# Nanobody designs against a bacterial acylphosphatase

The target was a bacterial acylphosphatase.

Target sequence: MIAYILTIYGKVQGVFYRDFVQENAKKLHITGWVKNETDGSVSAFVQGERGNLLALIDILETGPSHADVTRIEKTALLPEESLKEFTIK

Starting nanobody, numbered sequentially along the chain: QVQLVESGGGLVQPGGSLRLSCAASGFTSDRIQMNWYRQVPGQGLEWVTSILRSGDTEYADSVKGRFTVSRDNPKSTVSLQMNSLKPEDTGVYYCMALELFPGITEHWGQGTQVTVSS

Folding the sequences together gives this model.
Amino acid sequence: MIAYILTIYGKVQGVFYRDFVQENAKKLHITGWVKNETDGSVSAFVQGERGNLLALIDILETGPSHADVTRIEKTALLPEESLKEFTIK
Amino acid sequence: QVQLVESGGGLVQPGGSLRLSCAASGFTSDRIQMNWYRQVPGQGLEWVTSILRSGDTEYADSVKGRFTVSRDNPKSTVSLQMNSLKPEDTGVYYCMALELFPGITEHWGQGTQVTVSS
């Protein structure tokens, strides 16, 4: 199990982006959280099997129909084993 | 109808090279992440590499620097160049097309045997 923090830039707030992240993370057995940031970006902590995390990142680059993702930054970090769900903050 | 056909497996000596190909049909290519997995005898499936729709690639630590994945979207093919092969690379190699939309769907090939042995 590995983890990333993702920072997602673009037109990504007010377009159901966090719901989109949660839905796809659950399908891929990914735990963590997603939140809106005050600078207009979306941040997510994601952890799971590496192939599934890469699938999630690929999905998130498209986003939901009204989003416009310009960049996703990822930084590796240690998993948080106490997190058993994927939540919206 | 979605179909994946792997080819290029075989017997090779340690240190040798093989190039695997995966031909995909029945897909819309802009919705597909392509992946290679392998099954080593007595173990479960191991993720080897992915190539994302963006063209970005990622590799398992055990194959970094030795394997290179590439994709030809017009031809709907993906290739895996395997260099500096080791006995522990022996296994059945599967390509997997991950259809990302509308739902997440895995499509698996039949596999191709790679044997690295003296």

All structures and binding outcomes described here were predicted computationally, not measured.

## CDR3 and CDR1 against the target helices

The first design carried p.Ile104Leu in CDR3, and its predicted affinity was higher than that of the starting nanobody. Isoleucine had rested against target Lys27, Leu28 and Ile59, and leucine kept the hydrophobic pair, Leu28 and Ile59. Binder Gln33 also gained hydrogen bonds to target Asp58 and the backbone of target Leu54, so the change in branching may have let the binder settle differently. This design became the parent sequence, the best so far and the basis for further replacements.

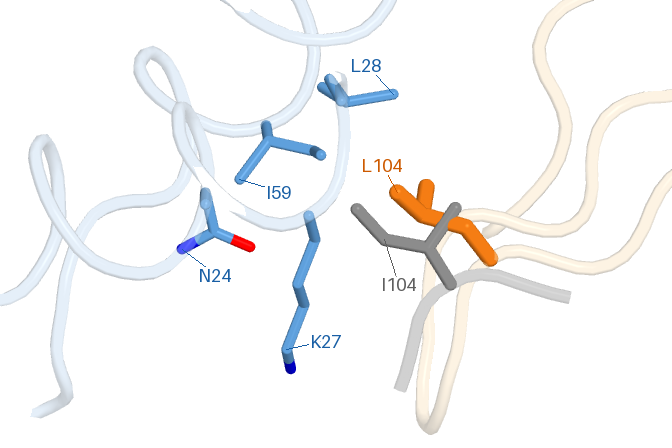
Replacement p.Ile104Leu near target Lys27, Leu28 and Ile59, with the old side chain gray, the new one orange and target residues blue. Throughout, dashed lines are the polar contacts of just the one model drawn; only those that persist from model to model count as bonds in the text.

In CDR1, p.Gln33His was predicted to destabilize the complex severely. Glutamine had made the new hydrogen bonds to target Leu54 and Asp58, whereas the histidine variant could not be placed reliably on the target. The stiffer ring perhaps could not reproduce those bonds in these surroundings. Gln33 stayed.

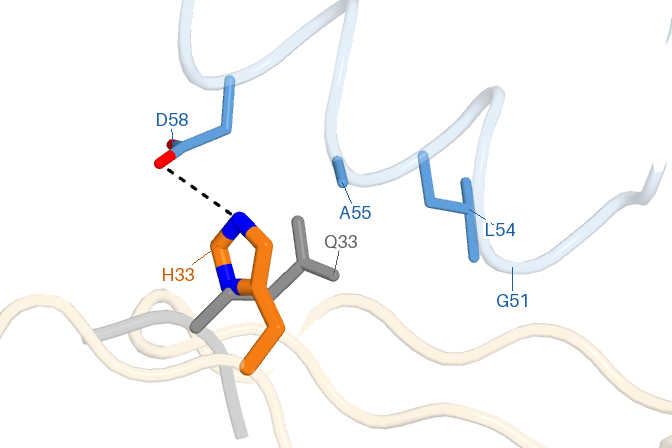
Replacement p.Gln33His beside target Leu54, Ala55 and Asp58.

The CDR3 pair p.Leu100Lys/p.Phe101Gln underperformed the parent sequence by a wide margin in silico. Binder Leu100 had lain against target Asp58 and Ile59, and binder Phe101 against target Ile59 and Thr62. No dependable binding mode remained. Polar side chains probably made a poor cover for Ile59, although the two effects could not be separated.

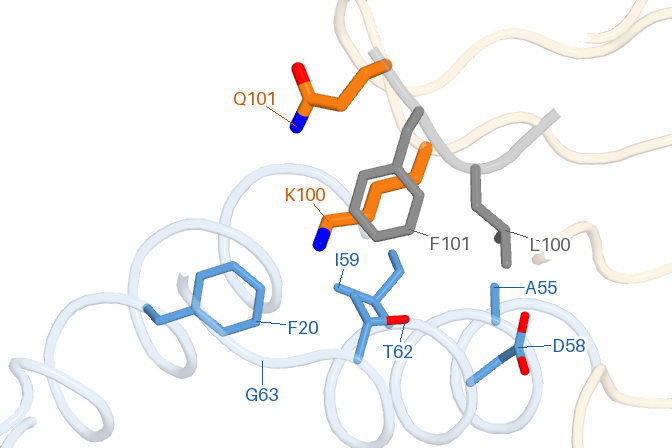
Replacements p.Leu100Lys/p.Phe101Gln with target Asp58, Ile59 and Thr62.

With p.Leu100Phe alone, predicted affinity was far lower, and the binder's position became uncertain. Phenylalanine is hydrophobic like leucine, but larger and flat. The result suggested that the site over target Asp58 and Ile59 was sensitive to shape as well as polarity.

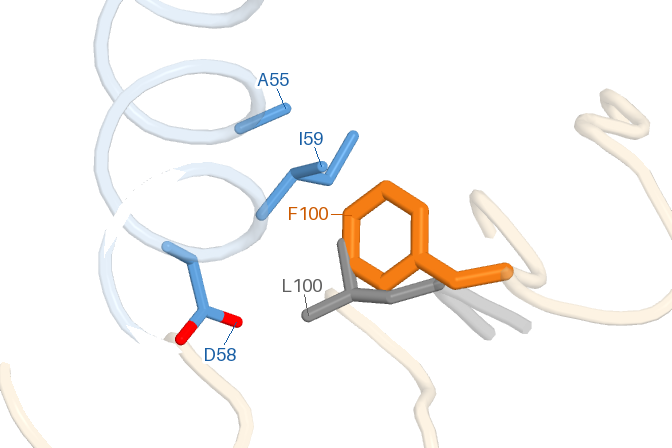
Replacement p.Leu100Phe next to target Ala55, Asp58 and Ile59.

The replacement p.Leu104Gly was predicted to destabilize the complex greatly. It removed the side chain that had touched target Leu28 and Ile59, and no trustworthy arrangement emerged. Lost hydrophobic contact and a more flexible loop were both plausible causes.

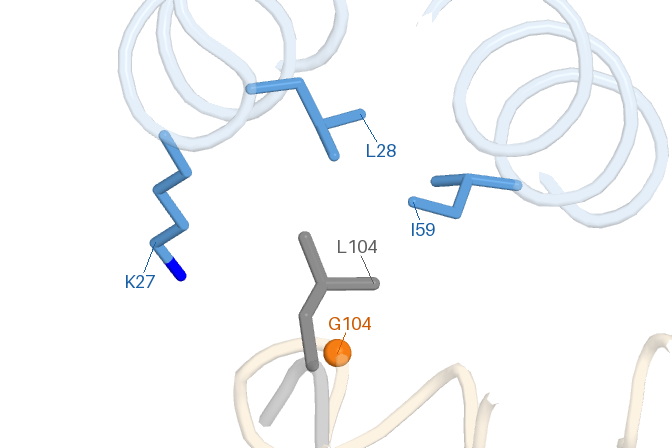
Replacement p.Leu104Gly, laid onto the earlier design's pose, near target Lys27, Leu28 and Ile59.

## CDR2 and the surface around target Ile59

A design with p.Tyr59Glu/p.Leu104Tyr fell far behind the parent sequence in silico. Binder Tyr59, in CDR2, had hydrogen-bonded through its backbone to target Arg50, while binder Leu104 had covered target Leu28 and Ile59. The variant had no well-defined placement. A backbone bond needs no particular side chain, but the new charge could have disturbed CDR2, or the bulky tyrosine could have crowded position 104.

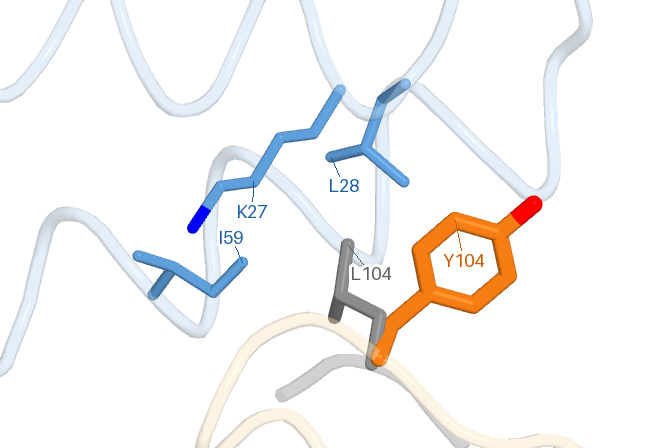
Replacement p.Leu104Tyr, laid onto the earlier design's pose, with target Lys27, Leu28 and Ile59.

Combining p.Phe101Asn/p.Leu104Met gave a much lower predicted affinity. Both original side chains had touched target Ile59, and the new design could not be docked with confidence. Asparagine offers little nonpolar surface and methionine is more flexible than leucine, so either might have loosened that cluster.

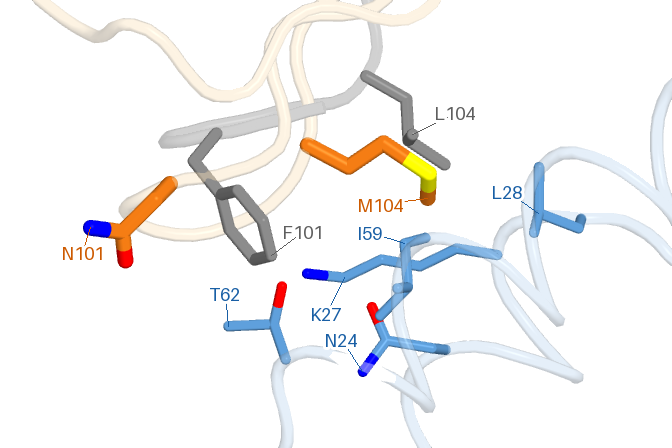
Replacements p.Phe101Asn/p.Leu104Met near target Leu28, Ile59 and Thr62.

The design p.Ser50Asn/p.Leu100His underperformed heavily in silico, with no reliable model of the complex. Binder Ser50, in CDR2, had only grazed target Leu54, and asparagine may have needed more room there. Histidine also put a polar ring where leucine had met target Asp58 and Ile59. Neither replacement was tested alone.

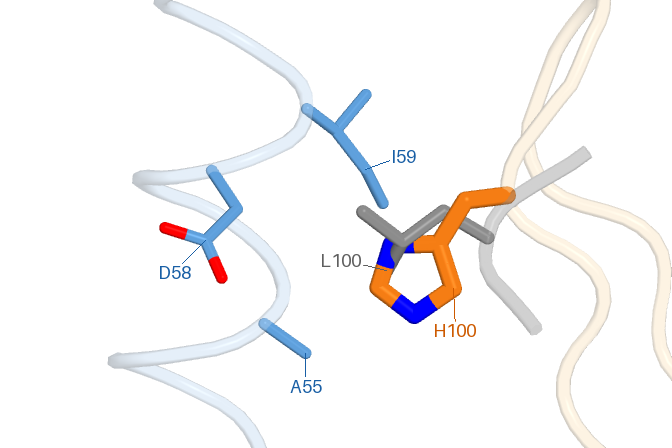
Replacement p.Leu100His beside target Ala55, Asp58 and Ile59.

Together, p.Gln33Tyr/p.Leu100Lys were predicted to destabilize the complex sharply. Both binder positions had contacted target Asp58, and the variant found no convincing orientation. Lysine might in principle pair with that aspartate, but it would also bring charge close to target Ile59. Tyrosine may equally have been too large to replace the hydrogen-bonding glutamine.

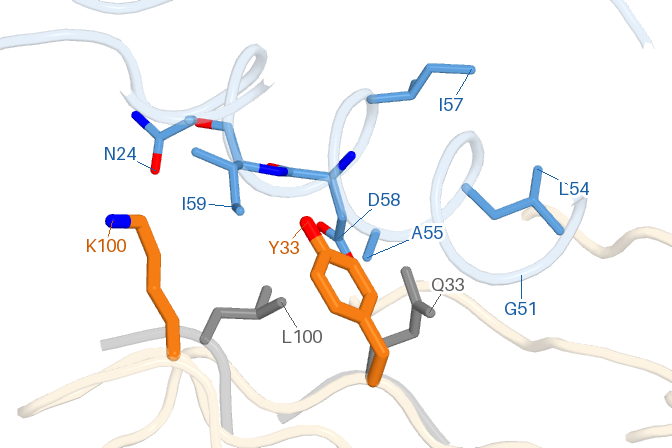
Replacements p.Gln33Tyr/p.Leu100Lys, laid onto the earlier design's pose, with target Leu54, Ala55, Asp58 and Ile59.

For p.Leu52Tyr/p.Leu104Phe, predicted affinity dropped far below that of the parent sequence. Binder Leu52, in CDR2, had leaned on target Asp58, and binder Leu104 on target Leu28 and Ile59. The bound geometry was now unresolved, possibly because one or both rings exceeded the space that leucine had filled.

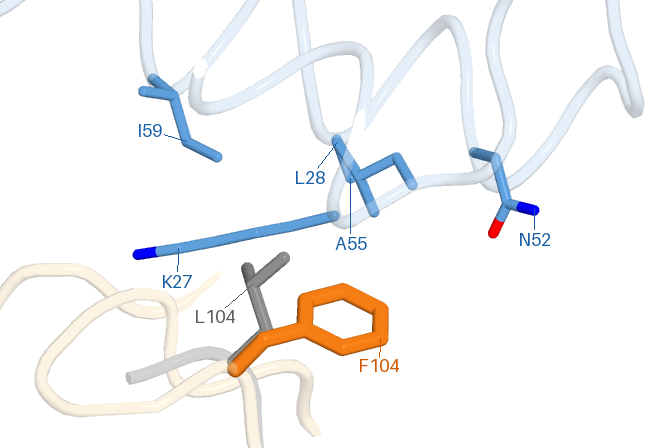
Replacement p.Leu104Phe, laid onto the earlier design's pose, near target Lys27, Leu28 and Ile59.

The pair p.Leu52Ile/p.Leu100Met did much worse in silico and gave no credible complex. Both leucines had rested on target Asp58, with Leu100 also reaching target Ile59. The replacements preserved hydrophobicity and roughly preserved size, which suggested that exact shape mattered at one position or both. The parent sequence still carried only p.Ile104Leu.

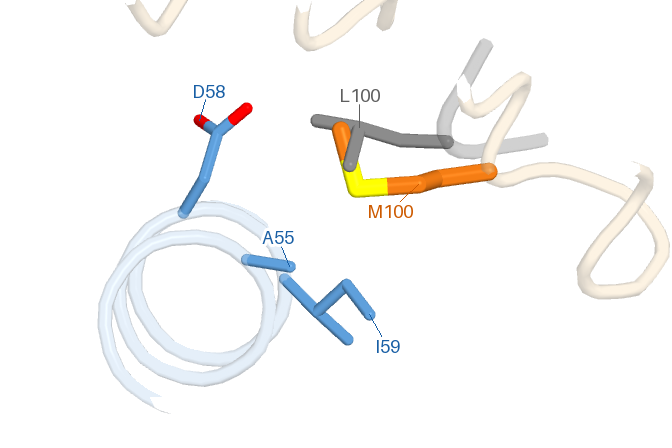
Replacement p.Leu100Met with target Ala55, Asp58 and Ile59.

## Along the CDR3 loop

Introducing p.Gly103Asp made predicted affinity far higher. Neither glycine nor aspartate held a persistent target contact in this comparison. Elsewhere, binder Leu52 gained contact with target Ile57 and binder Glu58 packed against target Lys74, while binder Tyr59 lost its backbone bond to target Arg50. These shifts did not clearly explain the gain, though replacing a flexible glycine may have steadied the loop. This design became the parent sequence.

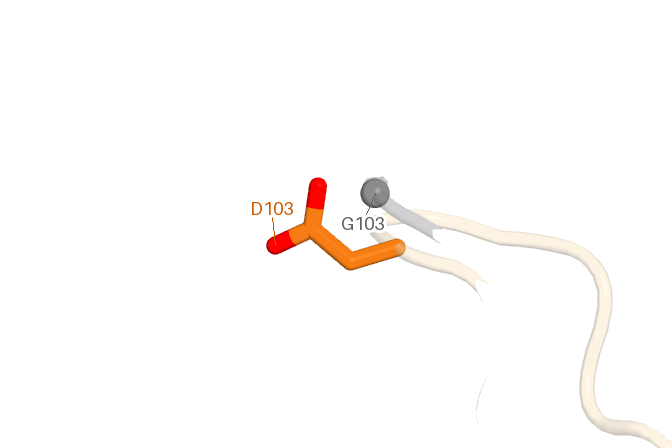
Replacement p.Gly103Asp, with no target residue close enough to be drawn.

On that background, p.Leu100Tyr underperformed markedly in silico. Tyrosine kept leucine's contacts with target Asp58 and Ile59 and added a hydrogen bond to Asp58. However, binder Gln33 lost its hydrogen bonds to target Leu54 and Asp58, and binder Trp47 moved off target Leu54 toward Gly51. The ring seemed to displace neighboring contacts, a cost that new ones, including a salt bridge from binder Glu58 to target Arg50, did not offset.

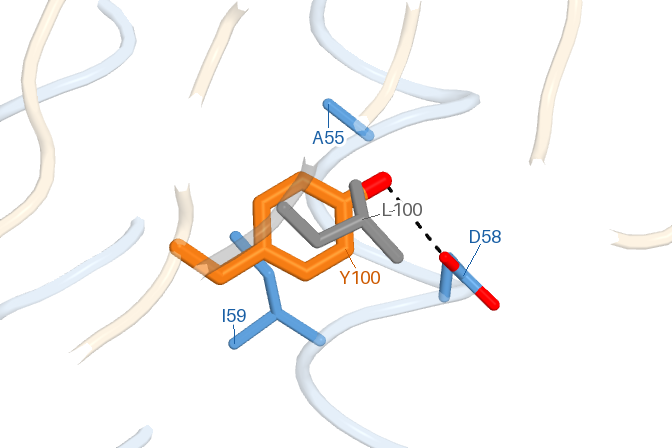
Replacement p.Leu100Tyr against target Ala55, Asp58 and Ile59.

The design p.Asp56His/p.Phe101Tyr had a lower predicted affinity than the parent sequence. In CDR2, histidine gave up the salt bridge from binder Asp56 to target Lys74. Tyrosine stayed against target Thr62 but exchanged phenylalanine's packing on target Ile59 for a hydrogen bond to its backbone. Binder Gln33 also lost its bond to target Asp58. Either replacement could have been responsible, and neither was kept.

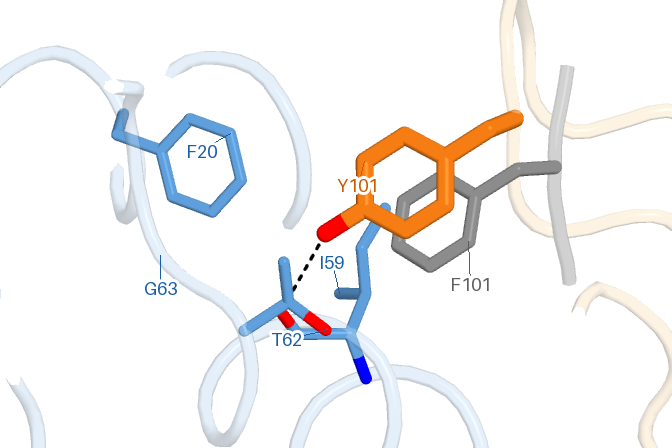
Replacement p.Phe101Tyr near target Phe20, Ile59 and Thr62.

## Around target Asn52 and Asp58

The combination p.Gln33His/p.Leu98Arg was predicted to stabilize the complex and became the parent sequence. Histidine lost glutamine's bond to the backbone of target Leu54, but still hydrogen-bonded to target Asp58 and lay against Leu54, Ala55 and Asp58. In CDR3, Leu98 had scarcely reached target Ala55, whereas the longer arginine touched target Leu28 and hydrogen-bonded to target Asn52. Binder Glu58 also gained a salt bridge to target Arg50. Because p.Gln33His had fared poorly earlier, its fit apparently depended on Arg98, Asp103 or both. Arginine's own contribution was not isolated.

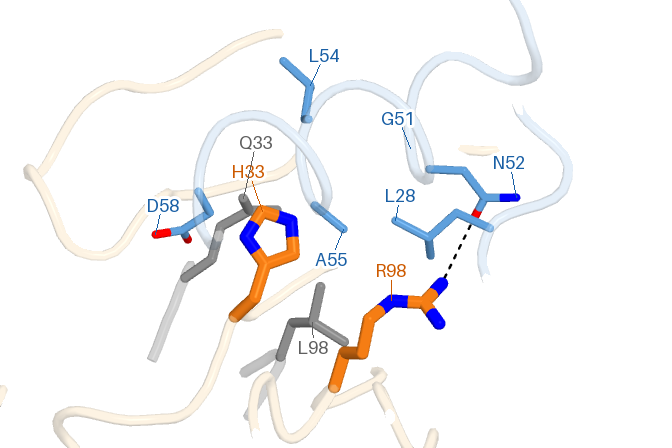
Replacements p.Gln33His/p.Leu98Arg with target Leu28, Asn52, Leu54, Ala55 and Asp58.

In CDR2, p.Arg53Lys lowered predicted affinity. Arginine had engaged target Asp58 through a salt bridge, packing and backbone hydrogen bonds, and had also hydrogen-bonded to target Thr62. Lysine merely brushed Asp58, and although binder Arg31 picked up Thr62, binder Glu58 lost its salt bridge to target Lys74. Positive charge alone appeared insufficient, probably because arginine's broad guanidinium group can bond in several directions.

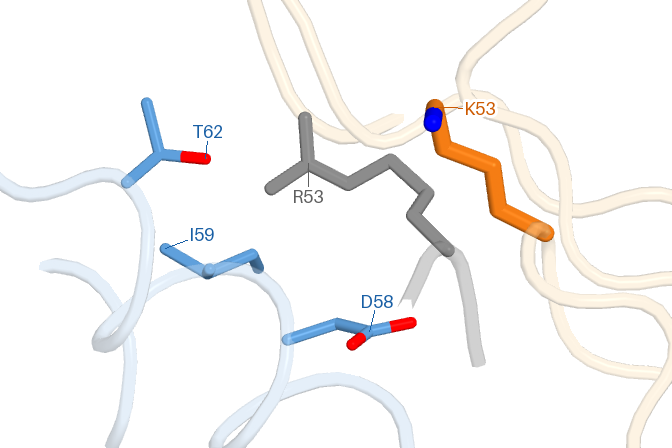
Replacement p.Arg53Lys beside target Asp58, Ile59 and Thr62.

Removing the side chain with p.Arg53Gly underperformed the parent sequence in silico. Glycine kept no lasting target contact. Binder Arg31 took over a salt bridge to target Asp58 and a hydrogen bond to target Thr62, which may have cushioned the loss. However, binder Trp47 and Ser50 slipped off target Leu54, and binder Leu52 left target Asp58. Arg53 was retained.

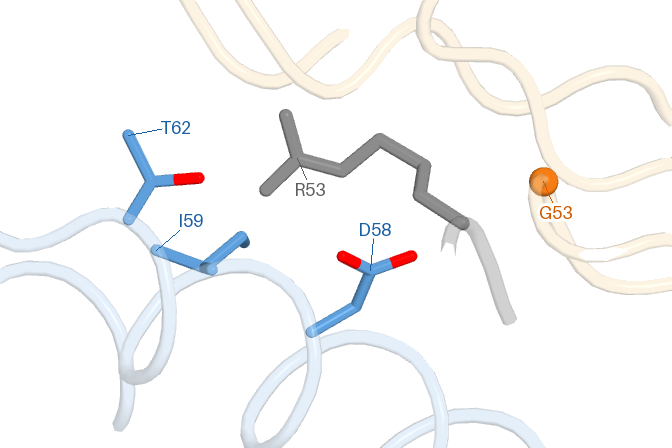
Replacement p.Arg53Gly near target Asp58, Ile59 and Thr62.

## The interface as a whole

The best design carried p.Gln33His/p.Leu98Arg/p.Gly103Asp/p.Ile104Leu. Its predicted affinity was far higher than that of the starting nanobody, and its interface was modelled with confidence.

Final sequence: QVQLVESGGGLVQPGGSLRLSCAASGFTSDRIHMNWYRQVPGQGLEWVTSILRSGDTEYADSVKGRFTVSRDNPKSTVSLQMNSLKPEDTGVYYCMARELFPDLTEHWGQGTQVTVSS

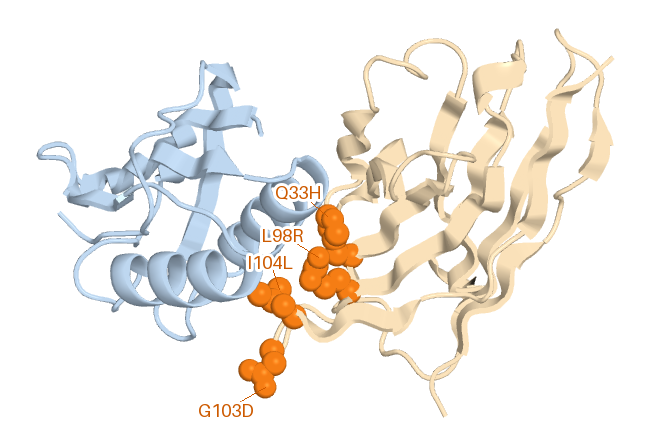
The whole final complex, with the target pale blue, the binder pale orange and side chains that differ from the start as orange spheres.

The predictions favored a closely fitted hydrophobic CDR3 over the target helices. Binder Leu100 covered target Asp58 and Ile59, Phe101 met target Phe20, Ile59 and Thr62, and Leu104 lay against target Asn24, Lys27 and Leu28. Leucine was preferred at 100 and 104, while the case for phenylalanine at 101 rested only on paired replacements.

Target Asp58 was the polar center, best served by arginine at binder position 53, with Leu52 packed alongside and a hydrogen-bonding residue at 33. Histidine suited that position only in the design that also carried Arg98, which reached target Leu28 and Asn52, and Asp103. In the final model, Asp103 formed a salt bridge with target Lys27, a contact not seen when it was introduced. Binder Glu58 likewise supplied negative charge for target Arg50 and Lys74, while framework Trp47 covered target Arg50, Gly51 and Leu54.

The predictions argued against aromatic rings at binder position 100, glycine at 104, and lysine or glycine at 53. Less directly, they disfavored polar replacements at 100 and 101 and rings at 52 and 104. They favored keeping the hydrophobic fit intact and adding complementary polar groups around it.